Researcher: The target is a bacterial CopG family transcriptional regulator, or possibly one domain of it, and the binder is a nanobody, numbered sequentially.

Target: MATTTKRTRFSRRLPDHVTDELVNVLSESKVFGFNDLFERVFENLKVRNAVSGGEEMLRLRAYEKLQNLVTRGLVEKLGKEYKGTARVKEASSEYAAAQEEAAS

Starting nanobody: QVQLVESGGGLVQAGGTLKLSCAASGSISDFGILAWYRQAPGKQRELVASIFEDGGTSYADSVKGRFTISKDNAENTLYLRMNSLKPEDTAVYYCKAILFGSDGTKGYWGQGTQVTVSS

The two are predicted to dock like this:
């Protein structure tokens, strides 16, 4: 059976750093409340100089992206907490590979 | 379909206080995000404050310490208490609600209420 490959139409500087960091943090196979999850994502984005706009807008965007990941089946919602599935780890590996390629 | 109706706007002198209300026609307990936005003449609409499903809140820097967002799930009402008002706070204030469901994300806007702060 042929594997369907998603094509990225944009450059390797894709703008969705928020989703990428959500995926990265959630790949740890831990359960997170949203506030703790956001603090981890925010710190990671600051380290990478990838913060744009104010923290309040970023928090709103992160929550919206997180709900999208839940709808897509990458993240499991357990009451008001969240846990990444095996599928989120695959997405995290793709992001890490793309970052290494851009750096070389 | 959810309807949102703002009230509590008006004319107030600088340094004054107003409390805005946003009444929803349905339960607000299921909304993932409830927020207040504002739009001053000639400016783009901007986020003022948000309250999340878990009770967490967030504020724009320009209003931190002066404005308080809150909600009452039993009354299906979102609030914005505005203290120490400045002429720069003059704007139409809008309530927004976002529902995240299996059918996708749905956003609802109120019609807005005018706040005018005179010097």
């Amino acid at each position: 059976m042929a594997t369907t490959t998603k094509r990225t139409r944009f450059s390797r500087r894709l703008p969705d750093h928020v989703t990428d960091e959500l995926v990265n943090v959630l790949s740890e196979s831990k359960v997170f409340g949203f506030n703790d999850l956001f603090e981890r994502v925010f710190e990671n984005l600051k380290v990478r100089n990838a913060v744009s706009g104010g923290e309040e807008m970023l928090r709103l965007r992160a929550y919206e992206k997180l709900q999208n990941l839940v709808t897509r089946g990458l993240v499991e919602k357990l009451g008001k907490e969240y846990k990444g599935t095996a599928r989120v780890k695959e997405a995290s590996s793709e992001y890490a590979a793309a970052q290494e390629e851009a750096a070389s | 379909q959810v309807q949102l109706v703002e009230s509590g706007g008006g004319l107030v002198q600088a340094g004054g206080t107003l409390k805005l209300s946003c009444a929803a026609s349905g339960s607000i307990s299921d909304f993932g995000i409830l927020a207040w936005y504002r739009q001053a003449p000639g400016k783009q609409r901007e986020l003022v404050a948000s309250i999340f499903e878990d009770g967490g809140t967030s504020y724009a820097d320009s209003v931190k310490g002066r404005f308080t967002i809150s909600k009452d799930n039993a009354e299906n009402t979102l609030y914005l208490r505005m203290n120490s008002l400045k002429p720069e706070d003059t704007a139409v204030y809008y309530c927004k609600a976002i529902l995240f469901g299996s059918d996708g994300t749905k956003g609802y806007w109120g019609q807005g209420t005018q706040v005018t702060v005179s010097s």

Where does it sit?

Modeller: Mainly on the target helix carrying E56, L60, Y63 and E64, with strand residue K77 nearby. All structures and changes in binding here are computed, not measured. Each mutant is compared with the parent, the best design so far.

Researcher: Binder E53, in CDR2, hydrogen-bonds to target Y63 and forms a salt bridge with K77. Could E53D boost binding?

Modeller: No, predicted binding stays level, so the parent stands. D53 keeps the hydrogen bond but loses the salt bridge, while binder T105 gains contact with target E64. The shorter acid seems tolerated.

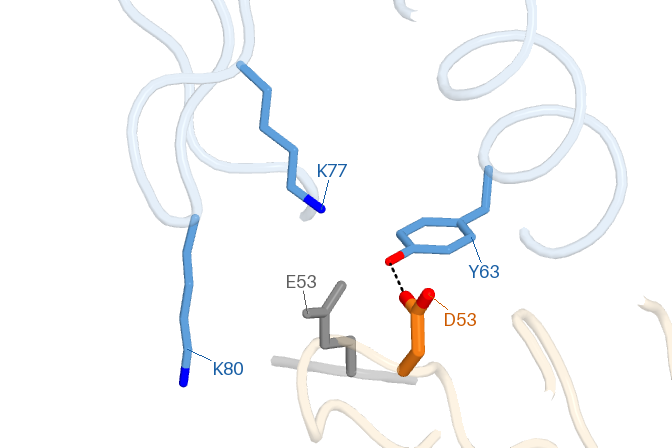
E53D (old side chain gray, new orange) with target Y63, K77 and K80 (blue). Each close-up shows one of several predicted models, with close polar atoms joined by dashes; the discussion ignores those that don't recur across predictions.

Researcher: G32, in CDR1, only grazes target Y63. Is G32Y a gain or a loss?

Modeller: A large predicted loss, with no reliable pose. The ring may not fit, or the loop may need glycine's flexibility.

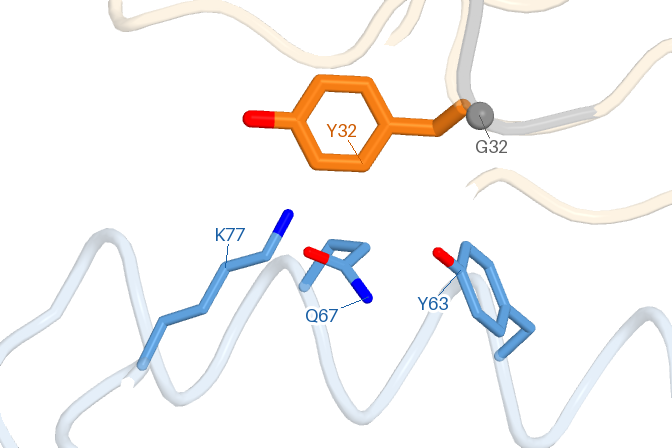
G32Y with target Y63, Q67 and K77.

Researcher: Besides G32, binder Y59 in CDR2 brushes target E56, and F100 in CDR3 rests on target Y63, E64 and Q67. Is binding worse or better with G32W+Y59F+F100Y?

Modeller: Worse, by prediction, and the placement is uncertain. Bulk at 32 is again a suspect, but the substitutions cannot be separated.

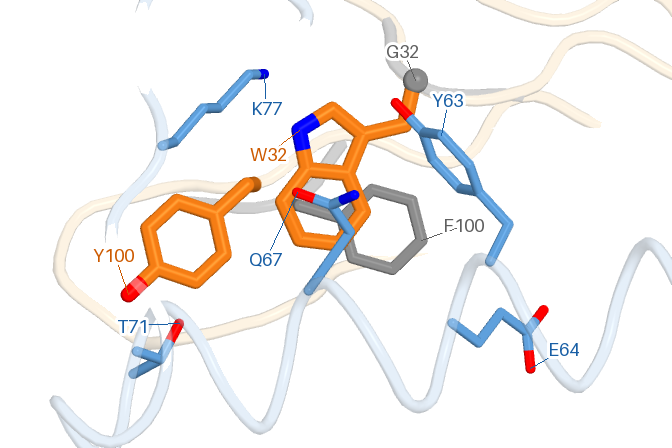
F100Y and G32W, laid onto the parent's pose, with target Y63, E64, Q67, T71 and K77.

Researcher: F52, in CDR2, lies against target R59, L60 and Y63. Following F52W, how does the binder compare with the parent?

Modeller: It is predicted to bind far worse and finds no dependable pose. The double ring is probably too large for this spot.

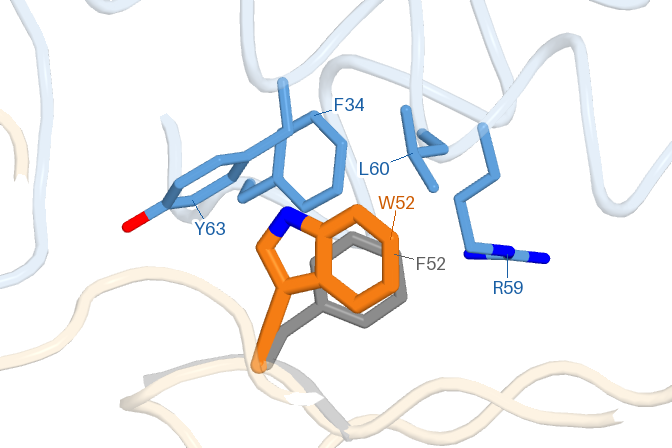
F52W, laid onto the parent's pose, with target F34, R59, L60 and Y63.

Researcher: At that same phenylalanine, what is the expected effect of F52Y?

Modeller: It is expected to enhance binding and becomes the parent. Y52 keeps those contacts, reaches target F34 and hydrogen-bonds to the L60 backbone. The hydroxyl plausibly anchors a ring that already fits.

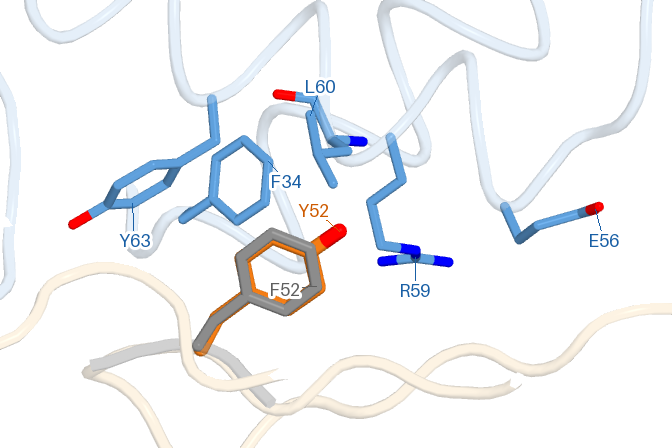
F52Y with target F34, E56, R59, L60 and Y63.

Researcher: T105, in CDR3, has no lasting target contact. Before I order T105Q, does it hurt binding?

Modeller: No, it is predicted to help, and is carried forward. Q105 lies against target E64 and hydrogen-bonds to it, probably because the longer side chain brings an amide within reach.

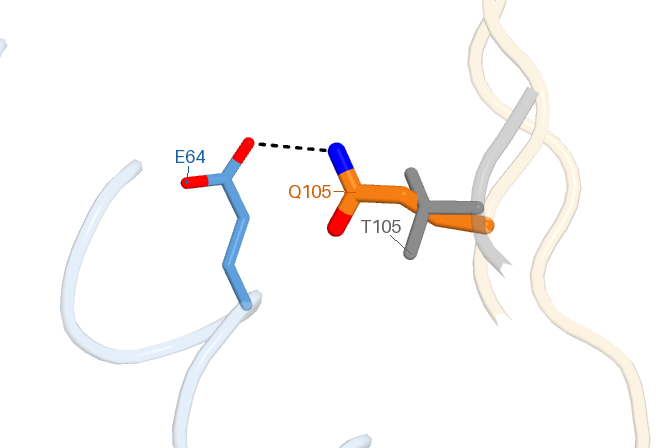
T105Q with target E64.

Researcher: S102, in CDR3, skims target T71. Could S102D strengthen binding?

Modeller: No, it likely stays level, and the parent is unchanged. D102 is just as peripheral. A salt bridge appears between binder K64 and target E55, without evident benefit.

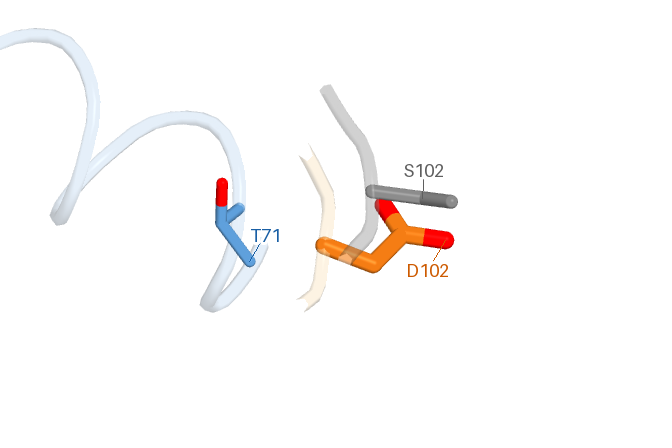
S102D with target T71.

Researcher: In this parent, E53 leans on target Y63, hydrogen-bonds to Y63 and Y82, pairs with K77 and makes a backbone hydrogen bond with K80. Is E53F a gain or a loss?

Modeller: A large predicted loss, with no trustworthy pose. Phenylalanine lacks the charge and hydrogen-bond acceptors that both acids offer this polar patch, which probably explains it.

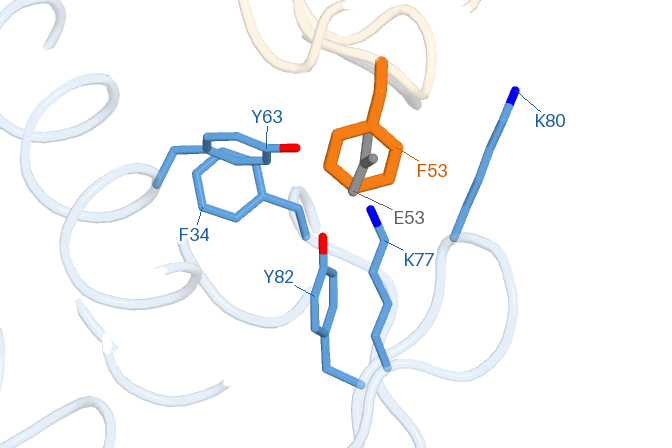
E53F, laid onto the parent's pose, with target F34, Y63, K77, K80 and Y82.

Researcher: Q105 touches and hydrogen-bonds to target E64. Is binding worse or better with Q105K?

Modeller: Much worse, as modelled. Although lysine could pair with glutamate, K105 makes no stable contact, and binder F100 also loses E64. The amide's geometry seems to matter more than an opposite charge.

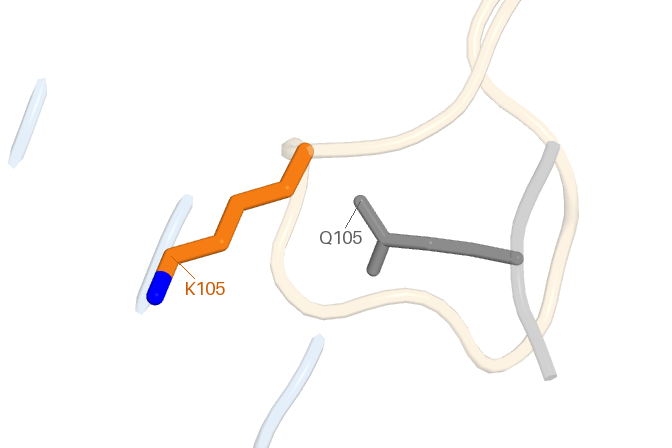
Q105K, with the parent laid onto the new pose and no target residue close enough to draw.

Researcher: Y52 contacts target F34, R59, L60 and Y63, and bonds to the L60 backbone. How does Y52W compare with the parent?

Modeller: It is predicted to bind far worse, with no settled pose. That echoes F52W and suggests room for only a single ring.

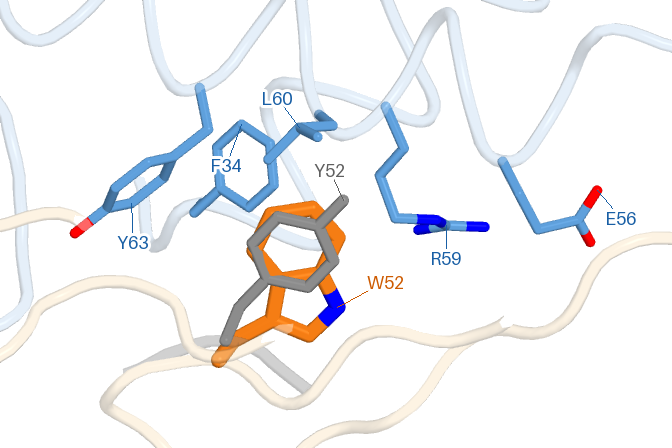
Y52W with target F34, E56, R59, L60 and Y63.

Researcher: G32 grazes target Y63, while G101 and S102 in CDR3 brush T71. What is the expected effect of G32P+G101L+S102L?

Modeller: It is expected to diminish binding sharply. P32 settles against Y63, L101 holds no contact and L102 stays marginal. Binder E53 and Q105 lose their hydrogen bonds to target Y82 and E64, and binder S58 leaves E56. Replacing two glycines may reshape the loops, though no single substitution can be blamed.

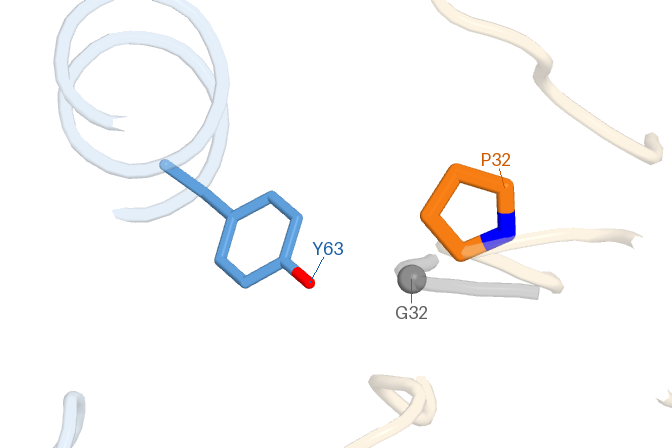
G32P with target Y63.

Researcher: Back to Y52, with its ring contacts and its bond to the target backbone. Does Y52Q hurt binding?

Modeller: Yes, predicted binding suffers badly, and no convincing pose emerges. Glutamine can donate a hydrogen bond, but presumably cannot replace the ring against target L60 and Y63.

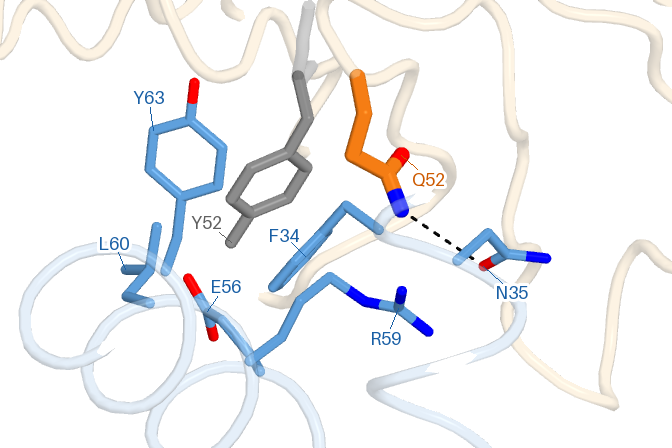
Y52Q with target F34, N35, E56, R59, L60 and Y63.

Researcher: I28 in CDR1 and G56 in CDR2 make no consistent contact, while E53 engages target Y63, K77, K80 and Y82. Could I28L+E53D+G56S boost binding?

Modeller: Yes, it likely does, and all three enter the parent. L28 stays off the target. D53 keeps Y63 and the K77 salt bridge but drops K80 and Y82, and S56 now touches target N35. Since E53D alone was neutral in an earlier parent, that new contact is a plausible contributor, but nothing isolates it.

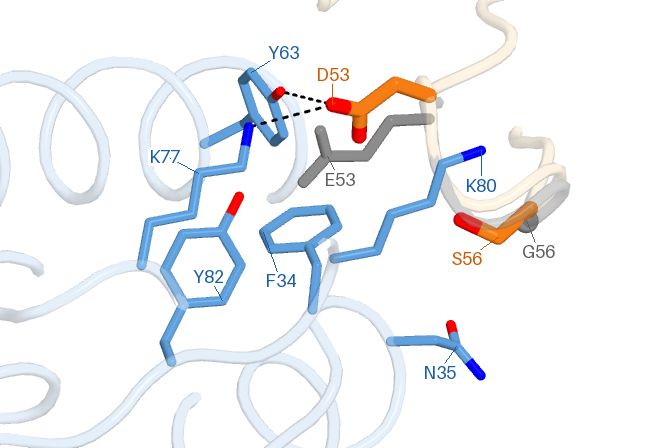
E53D and G56S with target F34, N35, Y63, K77, K80 and Y82.

Researcher: D54, in CDR2, sits against target F34 and hydrogen-bonds to the N35 backbone. Is D54A a gain or a loss?

Modeller: A large predicted loss. A54 touches target K80 instead, while binder S56 and S58 lose N35 and E56. The aspartate probably pins this stretch of CDR2 in place.

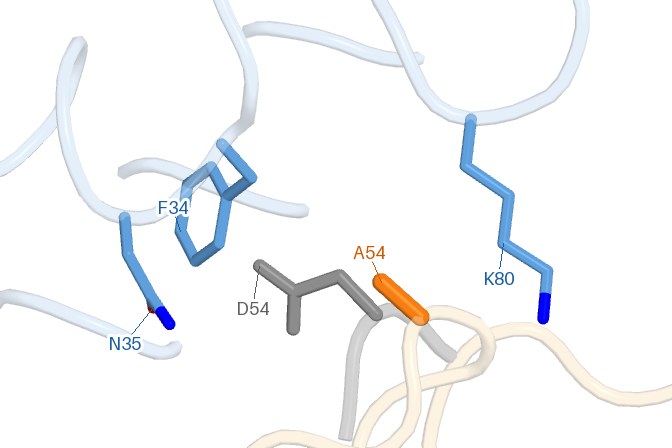
D54A with target F34, N35 and K80.

Researcher: F100 covers target Y63, E64 and Q67. Is binding worse or better with F100Y alone?

Modeller: Worse, by prediction. Y100 keeps Y63 and Q67 but loses E64. Binder D54 gains hydrogen bonds with target Y63 and Y82, yet Y52 loses its backbone bond and D53 its salt bridge and packing on Y63. The hydroxyl that suits position 52 seems to shift the binder here.

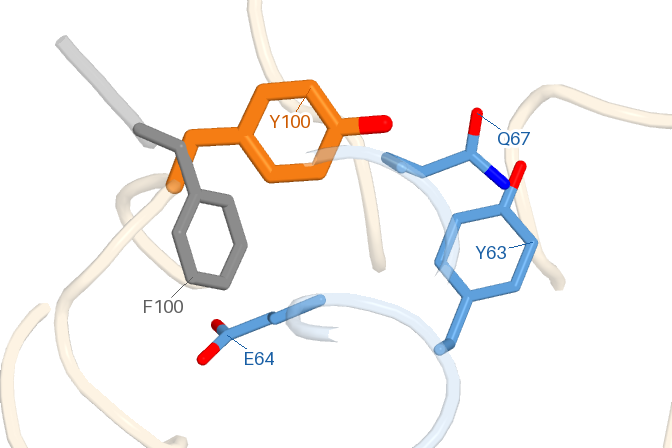
F100Y, with the parent laid onto the new pose, beside target Y63, E64 and Q67.

Researcher: S58, in CDR2, touches target E56. Following S58L, how does the binder compare with the parent?

Modeller: It is predicted to bind far worse. L58 reaches target R59 as well as E56, but binder framework residue L47 loses M57 and L60, and Y52 loses its backbone bond. The added bulk may lever the binder off the helix.

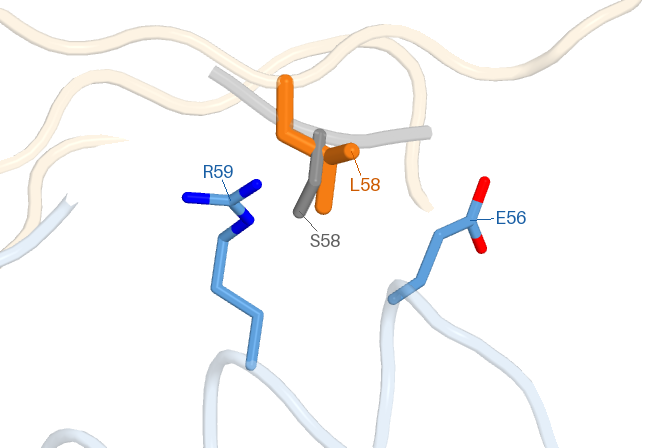
S58L with target E56 and R59.

Researcher: Binder S58 touches target E56, binder Y59 brushes it, and F100 covers target Y63, E64 and Q67. What is the expected effect of S58D+Y59D+F100L?

Modeller: It is expected to diminish binding greatly. D58 forms a salt bridge with target R59, D59 has no stable contact, and L100 keeps the ring's partners. But Y52 loses its backbone bond, and binder D54 and S56 lose target N35, though D54 gains a backbone hydrogen bond with Y63. Extra acids near target E56 may be unfavorable, but the blame cannot be divided.

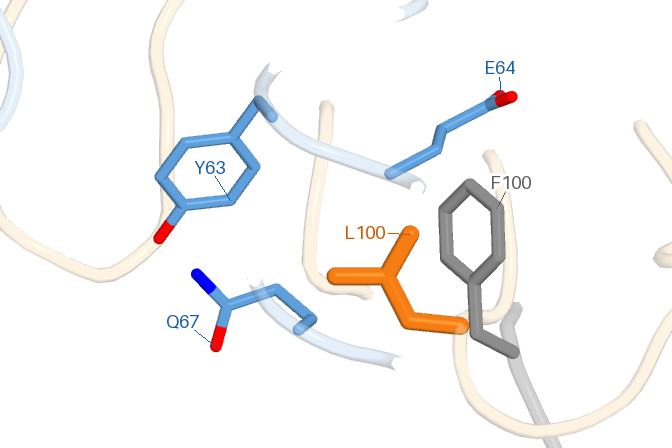
F100L, with the parent laid onto the new pose, beside target Y63, E64 and Q67.

Researcher: Again at F100, which rests on those three target residues, does F100G hurt binding?

Modeller: Yes, predicted binding suffers greatly. G100 only grazes E64. Binder T57, I98 and G101 pick up contacts, but L47 loses target M57 and L60, and Y52 its backbone bond. The ring probably steadies the whole pose.

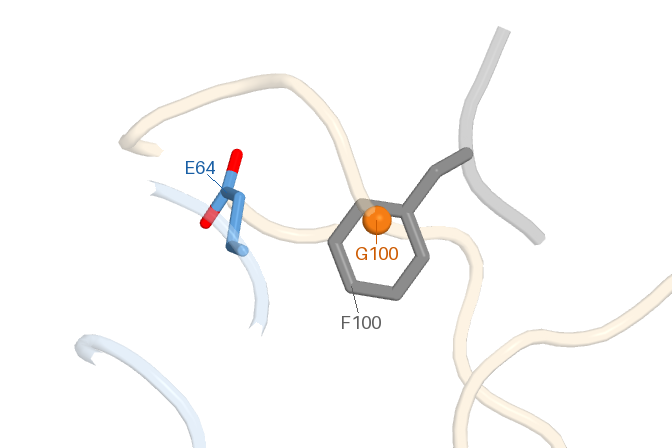
F100G, with the parent laid onto the new pose, beside target E64.

Researcher: Which design comes out best?

Modeller: The one carrying I28L+F52Y+E53D+G56S+T105Q, predicted to bind far better than the start, with a confidently modelled interface.

Final nanobody: QVQLVESGGGLVQAGGTLKLSCAASGSLSDFGILAWYRQAPGKQRELVASIYDDGSTSYADSVKGRFTISKDNAENTLYLRMNSLKPEDTAVYYCKAILFGSDGQKGYWGQGTQVTVSS

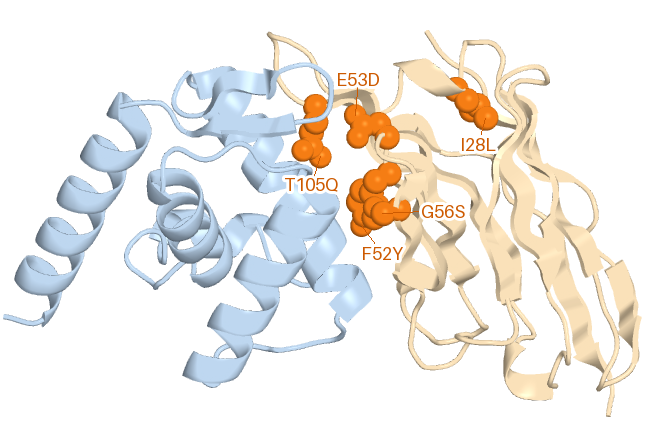
The final complex, target pale blue and binder pale orange, with side chains that differ from the start as orange spheres.

Researcher: What does this target want from a binder?

Modeller: The predictions favor nonpolar cover for the target helix around L60 and Y63, supplied by binder I33, L47, tyrosine at 52 and phenylalanine at 100. Around that core they favor well-placed polar groups: the Y52 hydroxyl for the target L60 backbone, an acid at 53 for target Y63 and K77, aspartate at 54 for the N35 backbone, and glutamine at 105 for E64. Serine at 56 fits, though its own contribution is uncertain.

They favor keeping 32 and 58 small, and avoiding tryptophan or glutamine at 52, phenylalanine at 53, alanine at 54, tyrosine or glycine at 100, and lysine at 105. A new contact seems worth little if it unseats the existing ones, especially the hydrogen bond from Y52.